# Fitting a Minibinder to an ASCH Domain

The surface covered by the binder was a patch of strands and loops, rich in arginines and aromatic rings, on an ASCH domain-containing protein from Pseudomonadota.

Target sequence: MKIKALSVVAPSGTLIARGEKTLEVRRWHPDIASDEELLIIENRHYLRQDGEEDPDGHAVALVRVKTIRPFEKADIPAACASYYEDGWLAWELTDIRPVLCDQKVVAARGIYQVELDDVLLTSGTRKQEKQGRES

Starting minibinder, 64 residues: GREELKRIARERLLEYPEFTESQLKNRLIEEHPEMKEEIEAYFGEFADRPPDVAHESIKKDLLQ

All structures and binding effects described here were computed, and none was measured at the bench. Each step modified the incumbent, the best design up to that point. Target residues are labelled as such, and all others belong to the binder.

## The central loop and the start of helix 4

Step 1 combined R49→E and D52→E. In the central loop, between helices 3 and 4, R49 had hydrogen-bonded to target S7, rested against target Y46 and L47, and lain near the positive target R26. In helix 4, D52 had hydrogen-bonded to target S82 and touched target Y83.

Computed binding went up, and both substitutions were kept. E49 traded the bonds to target S7 for one to the backbone of target L47, while E52 added packing against target S82. Relief of charge repulsion or the longer reach of E52 could have been responsible.

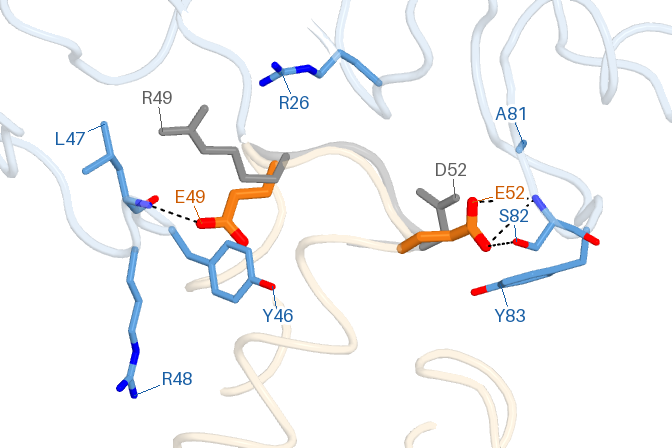
R49→E and D52→E near target R26, Y46, L47, S82 and Y83, with old side chains gray, new ones orange and target residues blue. Dashes in these pictures mark polar contacts in a single prediction; some don't hold up in repeat predictions, and the text doesn't count them.

## Helix 2 and the area around target R27 and E85

Step 2 paired E21→H with V53→A. E21 had formed a salt bridge with target R27, and V53, in helix 4, had leaned on target Y46. Predicted binding was far weaker, and the incumbent stayed. The variant could not be placed reliably on the target, so the loss of a charge pair or of hydrophobic bulk remained only a possible cause.

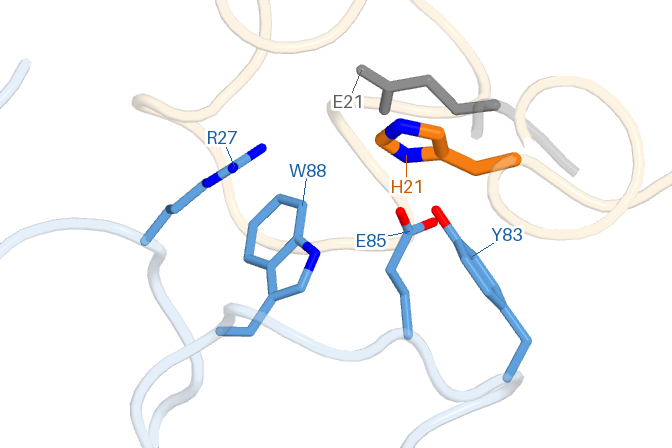
E21→H with target R27, Y83, E85 and W88.

In step 3, S22→D replaced a hydrogen-bond partner of target E85, and Y42→F altered a helix 3 residue that grazed target R48. The pair was computed to be highly unfavorable and was dropped. No dependable complex emerged, although an aspartate might well have repelled target E85.

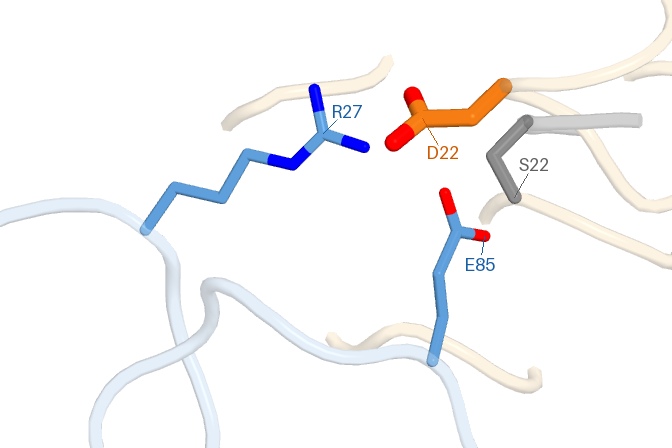
S22→D beside target R27 and E85.

## Helix 4 and the target's aromatic rings

Step 4 made one substitution, S57→A, at a serine lying against target Y46. The variant was predicted to bind much more tightly and became the incumbent. A57 touched the same ring. Elsewhere, T20 regained contact with target E85, while F46 lost a backbone hydrogen bond to target R27 and E49 lost its packing against target Y46. A small nonpolar group probably suited the ring better than a hydroxyl, and alanine also tends to stabilize helices.

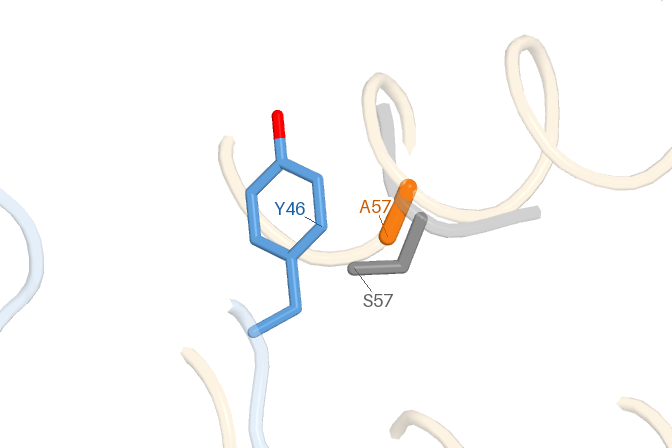
S57→A next to target Y46.

Step 5 revisited this contact with target Y46 through A57→Q. Computed binding went down, so alanine remained. Glutamine still met the ring, and F46 recovered its bond to target R27, so the contacts did not explain the decline. Together with the serine result, it suggested a preference for a small, nonpolar side chain.

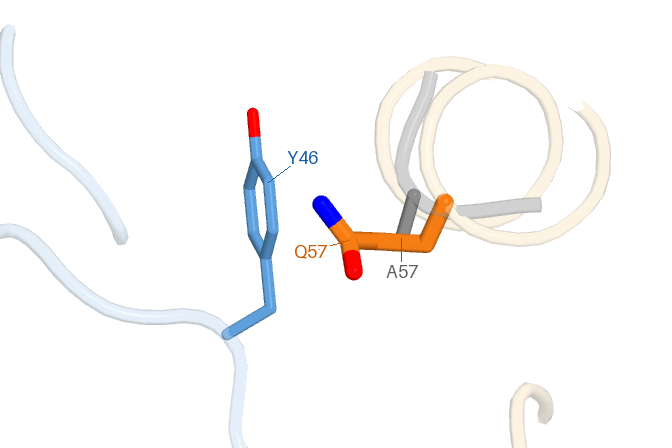
A57→Q next to target Y46.

Step 6 introduced P51→D at the start of helix 4, where proline had nestled against target V25, R27 and W88. The design was predicted to bind far worse and was set aside. Its placement was uncertain, but a carboxylate would plausibly have been costly to bury against valine and tryptophan.

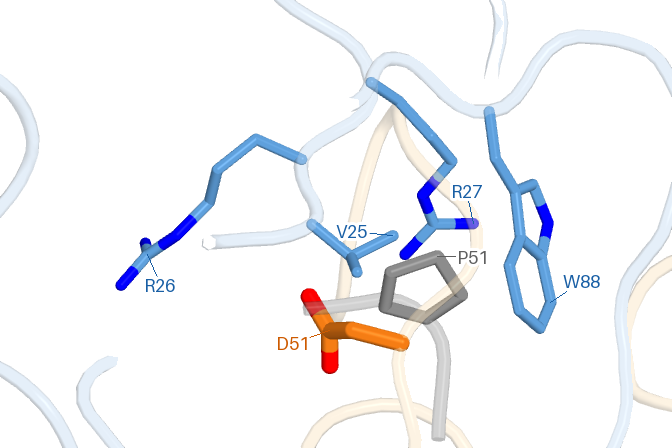
P51→D, overlaid on the earlier design's pose, with target V25, R26, R27 and W88.

Step 7 changed the same proline by P51→M and added D61→E, at an aspartate salt-bridged to target R48. Computed binding fell steeply, and neither substitution was kept. No trustworthy arrangement was found. Hydrophobicity alone may not have replaced the compact, rigid proline ring, though the change at position 61 could also have contributed.

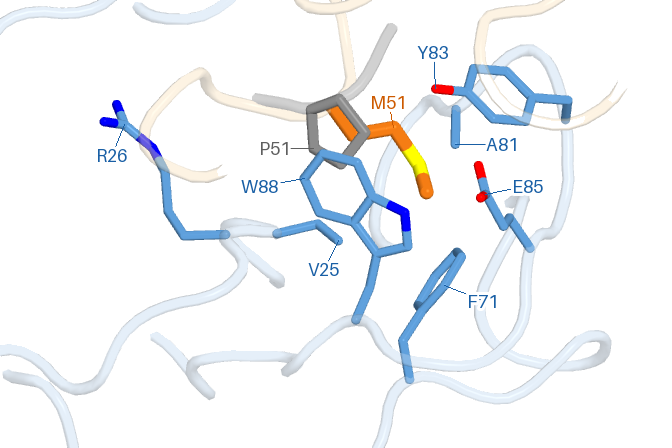
P51→M among target V25, F71, Y83 and W88.

## The central loop and surrounding helices

Step 8 brought together A47→S, P50→N and H55→Y. In the loop, A47 had brushed target R27 and W28, and P50 had rested on target R26. H55, in helix 4, had only slight contact with target Y83.

Predicted binding was stronger, and all three entered the incumbent. The new residues touched the target only lightly, but E49 exchanged its bond to target L47 for a salt bridge with target R26, and F46 regained its backbone bond to target R27. The benefit may have come from a resettling of the loop, with no single substitution identifiable as the cause.

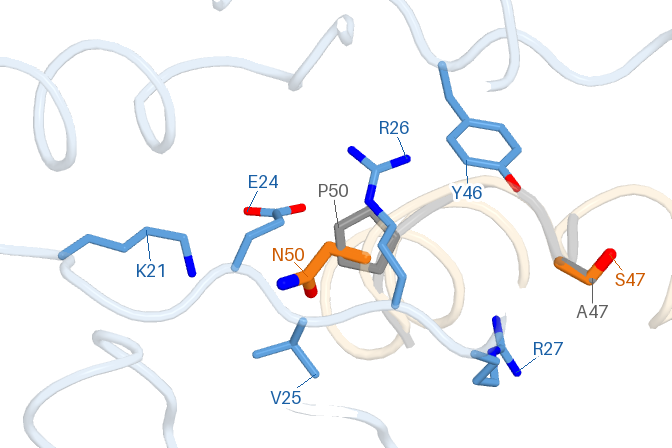
P50→N and A47→S with target K21, E24, V25, R26, R27 and Y46.

In step 9, E21→Y replaced the salt-bridge partner of target R27, and A54→L enlarged a helix 4 residue seated against target Y46. This variant was predicted to bind much more weakly and was discarded. Its position on the target was unresolved. Leucine may have crowded the ring, and, as in step 2, the charge at position 21 was gone.

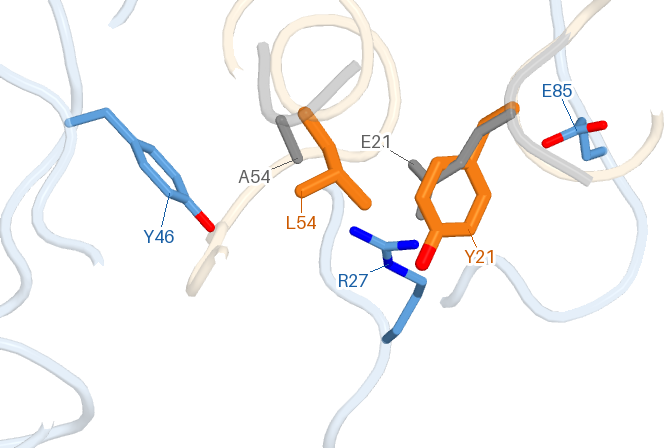
E21→Y and A54→L, overlaid on the earlier design's pose, with target R27, Y46 and E85.

## The end of helix 3 and target R48

Step 10 tested E45→Q, at a glutamate salt-bridged to target R48. The substitution was computed to be strongly unfavorable, and E45 stayed. Glutamine hydrogen-bonded to that arginine, packed against it and made a backbone bond to target R109. Because the two side chains are so close in size, the missing charge was the likely cause.

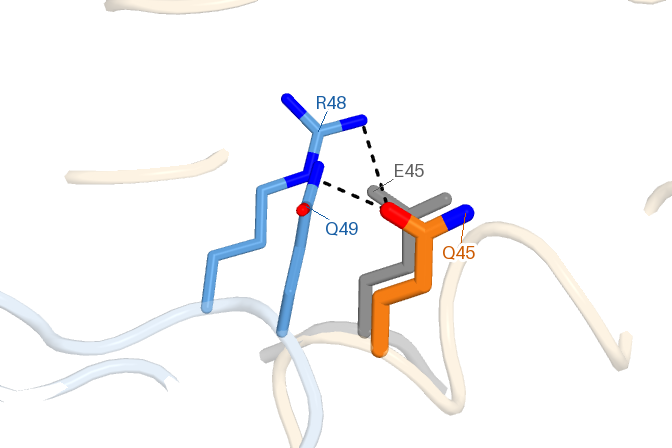
E45→Q beside target R48 and Q49.

Step 11 combined E45→D, at the same salt bridge, with F46→Q and Y55→W. F46 had lain against target Y46 and R48 and made backbone hydrogen bonds to target R27 and Y46, while Y55 had skimmed target Y83.

Predicted binding was much weaker, and the incumbent held. Neither D45 nor Q46 kept a stable contact, W55 remained peripheral, and D48 lost its salt bridge to target R26. Removing the phenyl ring may have loosened this whole segment.

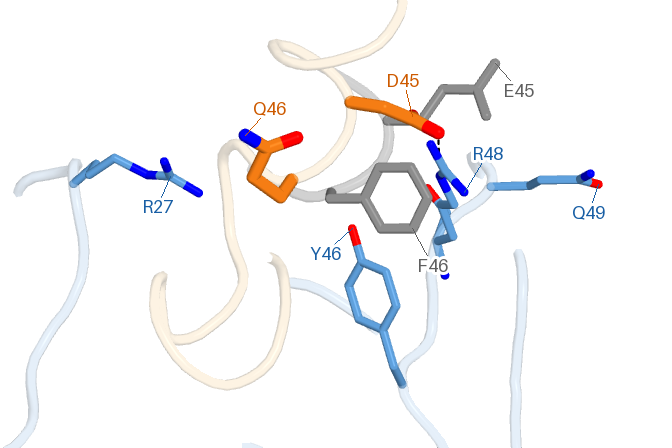
F46→Q and E45→D with target R27, Y46, R48 and Q49.

Step 12 joined E45→D to R2→E and D48→L. E45 had paired with target R48, and R2, in helix 1, had held a like charge near it. The loop residue D48 had formed a salt bridge with target R26, hydrogen-bonded to target R26, W28 and G110, and touched target R109.

Computed binding was essentially unchanged, so the incumbent was retained. Both E2 and D45 formed salt bridges with target R48. L48 kept the backbone bonds to target R26 and W28 and packed against target W28 and R109. These gains may have offset the lost interactions of the D48 carboxylate.

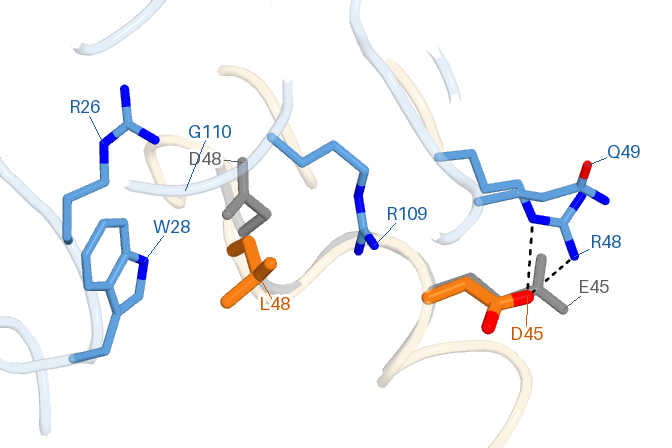
D48→L and E45→D with target R26, W28, R48, R109 and G110.

Step 13 comprised Q23→R, E45→R and D61→N. Q23, in helix 2, had just reached target E85, while both acids had paired with target R48. Computed binding dropped sharply, and the variant was rejected. It had no reliable docking geometry, but giving target R48 a positive and a neutral neighbor in place of two acids probably turned attraction into repulsion.

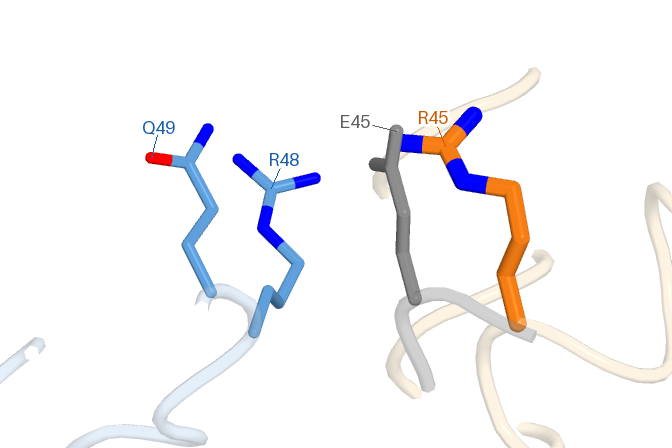
E45→R beside target R48 and Q49.

Step 14 applied only E45→D and F46→Q, again altering the salt bridge to target R48 and the ring against target Y46 and R48. The pair was predicted to bind far worse and was not adopted. D45 merely grazed target R27, Q46 made a backbone bond to target R109, and both D48 and D61 lost their salt bridges. The decline in step 11 therefore had not required W55. Since D45 had been tolerated in step 12, albeit in different company, F46→Q was the likelier cause.

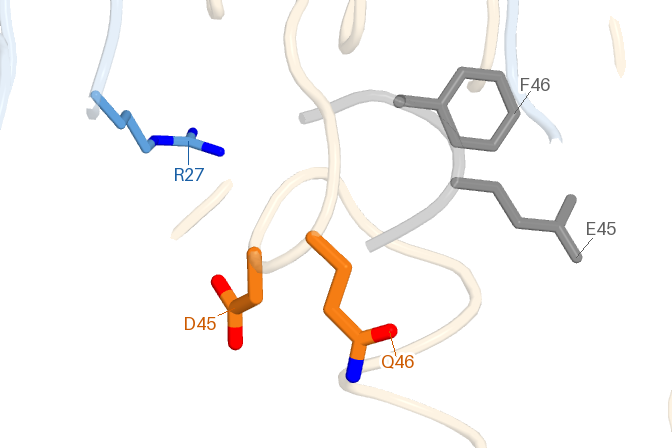
F46→Q and E45→D near target R27, with the old binder overlaid on the new pose.

## From the central loop into helix 4

In step 15, S47→H replaced a serine in light contact with target R27, W28 and Y46. Predicted binding was far weaker, and serine was kept. Histidine packed against target R27, but D48 switched its salt bridge from target R26 to target R109, and hydrogen bonds from F46 to target R27 and from E52 to target S82 disappeared. The ring probably disturbed a loop that had accommodated both alanine and serine.

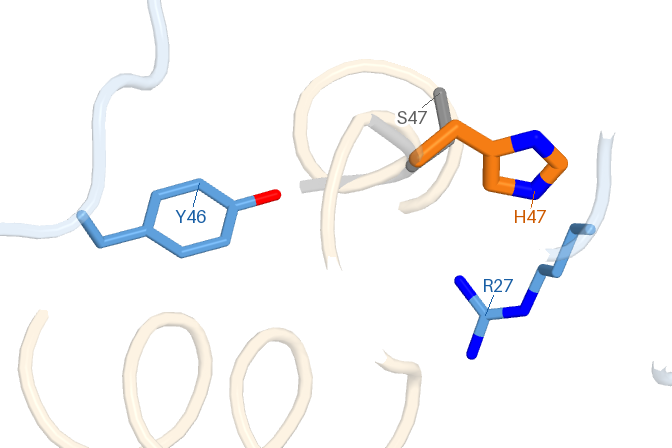
S47→H with target R27 and Y46.

Step 16 paired E52→D with D61→N. E52 had hydrogen-bonded to target S82 and rested on target S82 and Y83, and D61 had bridged to target R48. The combination was computed to be very unfavorable and was abandoned. No credible complex was obtained. The starting design had docked with D52, which cast some suspicion on the lost charge at position 61, although the shorter side chain at 52 may also have mattered.

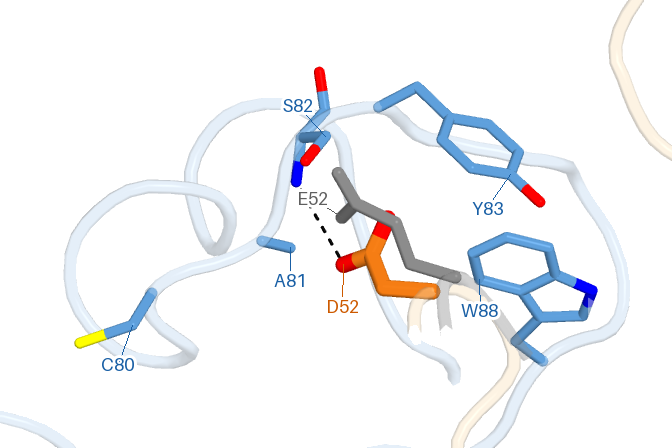
E52→D with target A81, S82, Y83 and W88.

Step 17 introduced N50→W and P51→E. N50 had lightly touched target K21, E24, V25 and R26, and P51 had sat against target V25, R27 and W88. The variant was predicted to bind much more weakly, leaving the incumbent in place. As with the other replacements of P51, the binding arrangement was uncertain. That pattern implicated the loss of proline, though the bulky tryptophan could not be excluded.

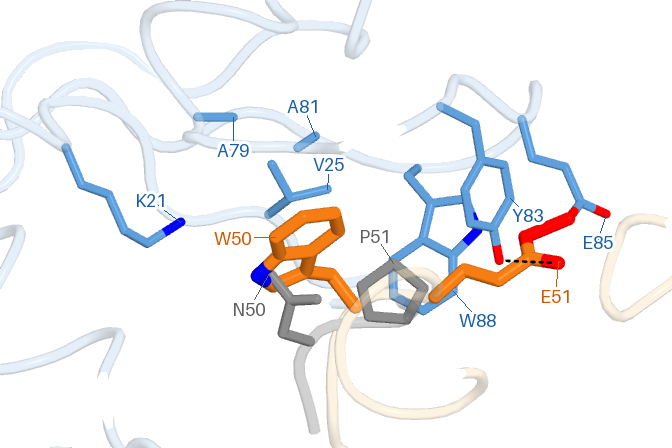
N50→W and P51→E with target K21, V25, Y83, E85 and W88.

## The whole interface

The best design overall came from step 8 and carried A47→S, R49→E, P50→N, D52→E, H55→Y and S57→A. It was predicted to bind far better than the starting design, and its interface was modelled with confidence.

Final sequence: GREELKRIARERLLEYPEFTESQLKNRLIEEHPEMKEEIEAYFGEFSDENPEVAYEAIKKDLLQ

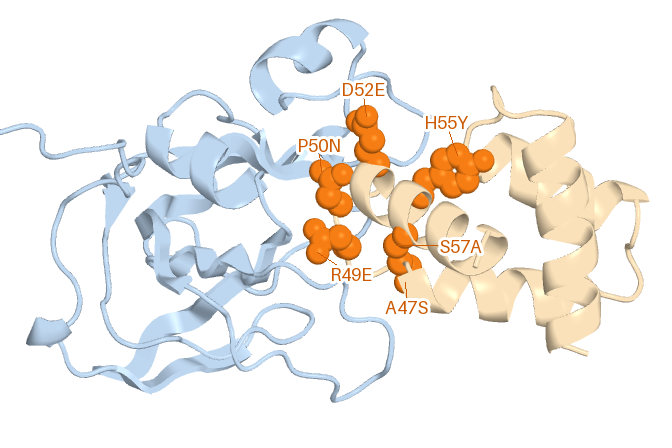
The final complex, with the target pale blue, the binder pale orange and side chains that differ from the start as orange spheres.

The predictions favored acidic side chains facing the target's arginines: E21 at target R27, D48 and E49 at target R26, and E45 and D61 at target R48. The evidence was most direct at position 45, whereas position 48 accepted leucine alongside other changes. The preferred packing came from F46 against target Y46 and R48, P51 against target V25, R27 and W88, and alanines at 54 and especially 57 against target Y46. Hydrogen bonds from T20 and S22 to target E85, and from E52 to target S82, supported the rest of the interface.

The computed results argued against neutralizing position 45, putting a polar residue at 57 or adding bulk at 47. They also disfavored replacing P51 and, on evidence from combined substitutions only, removing the F46 ring, losing the acids at 21 and 61, or placing an acid beside target E85.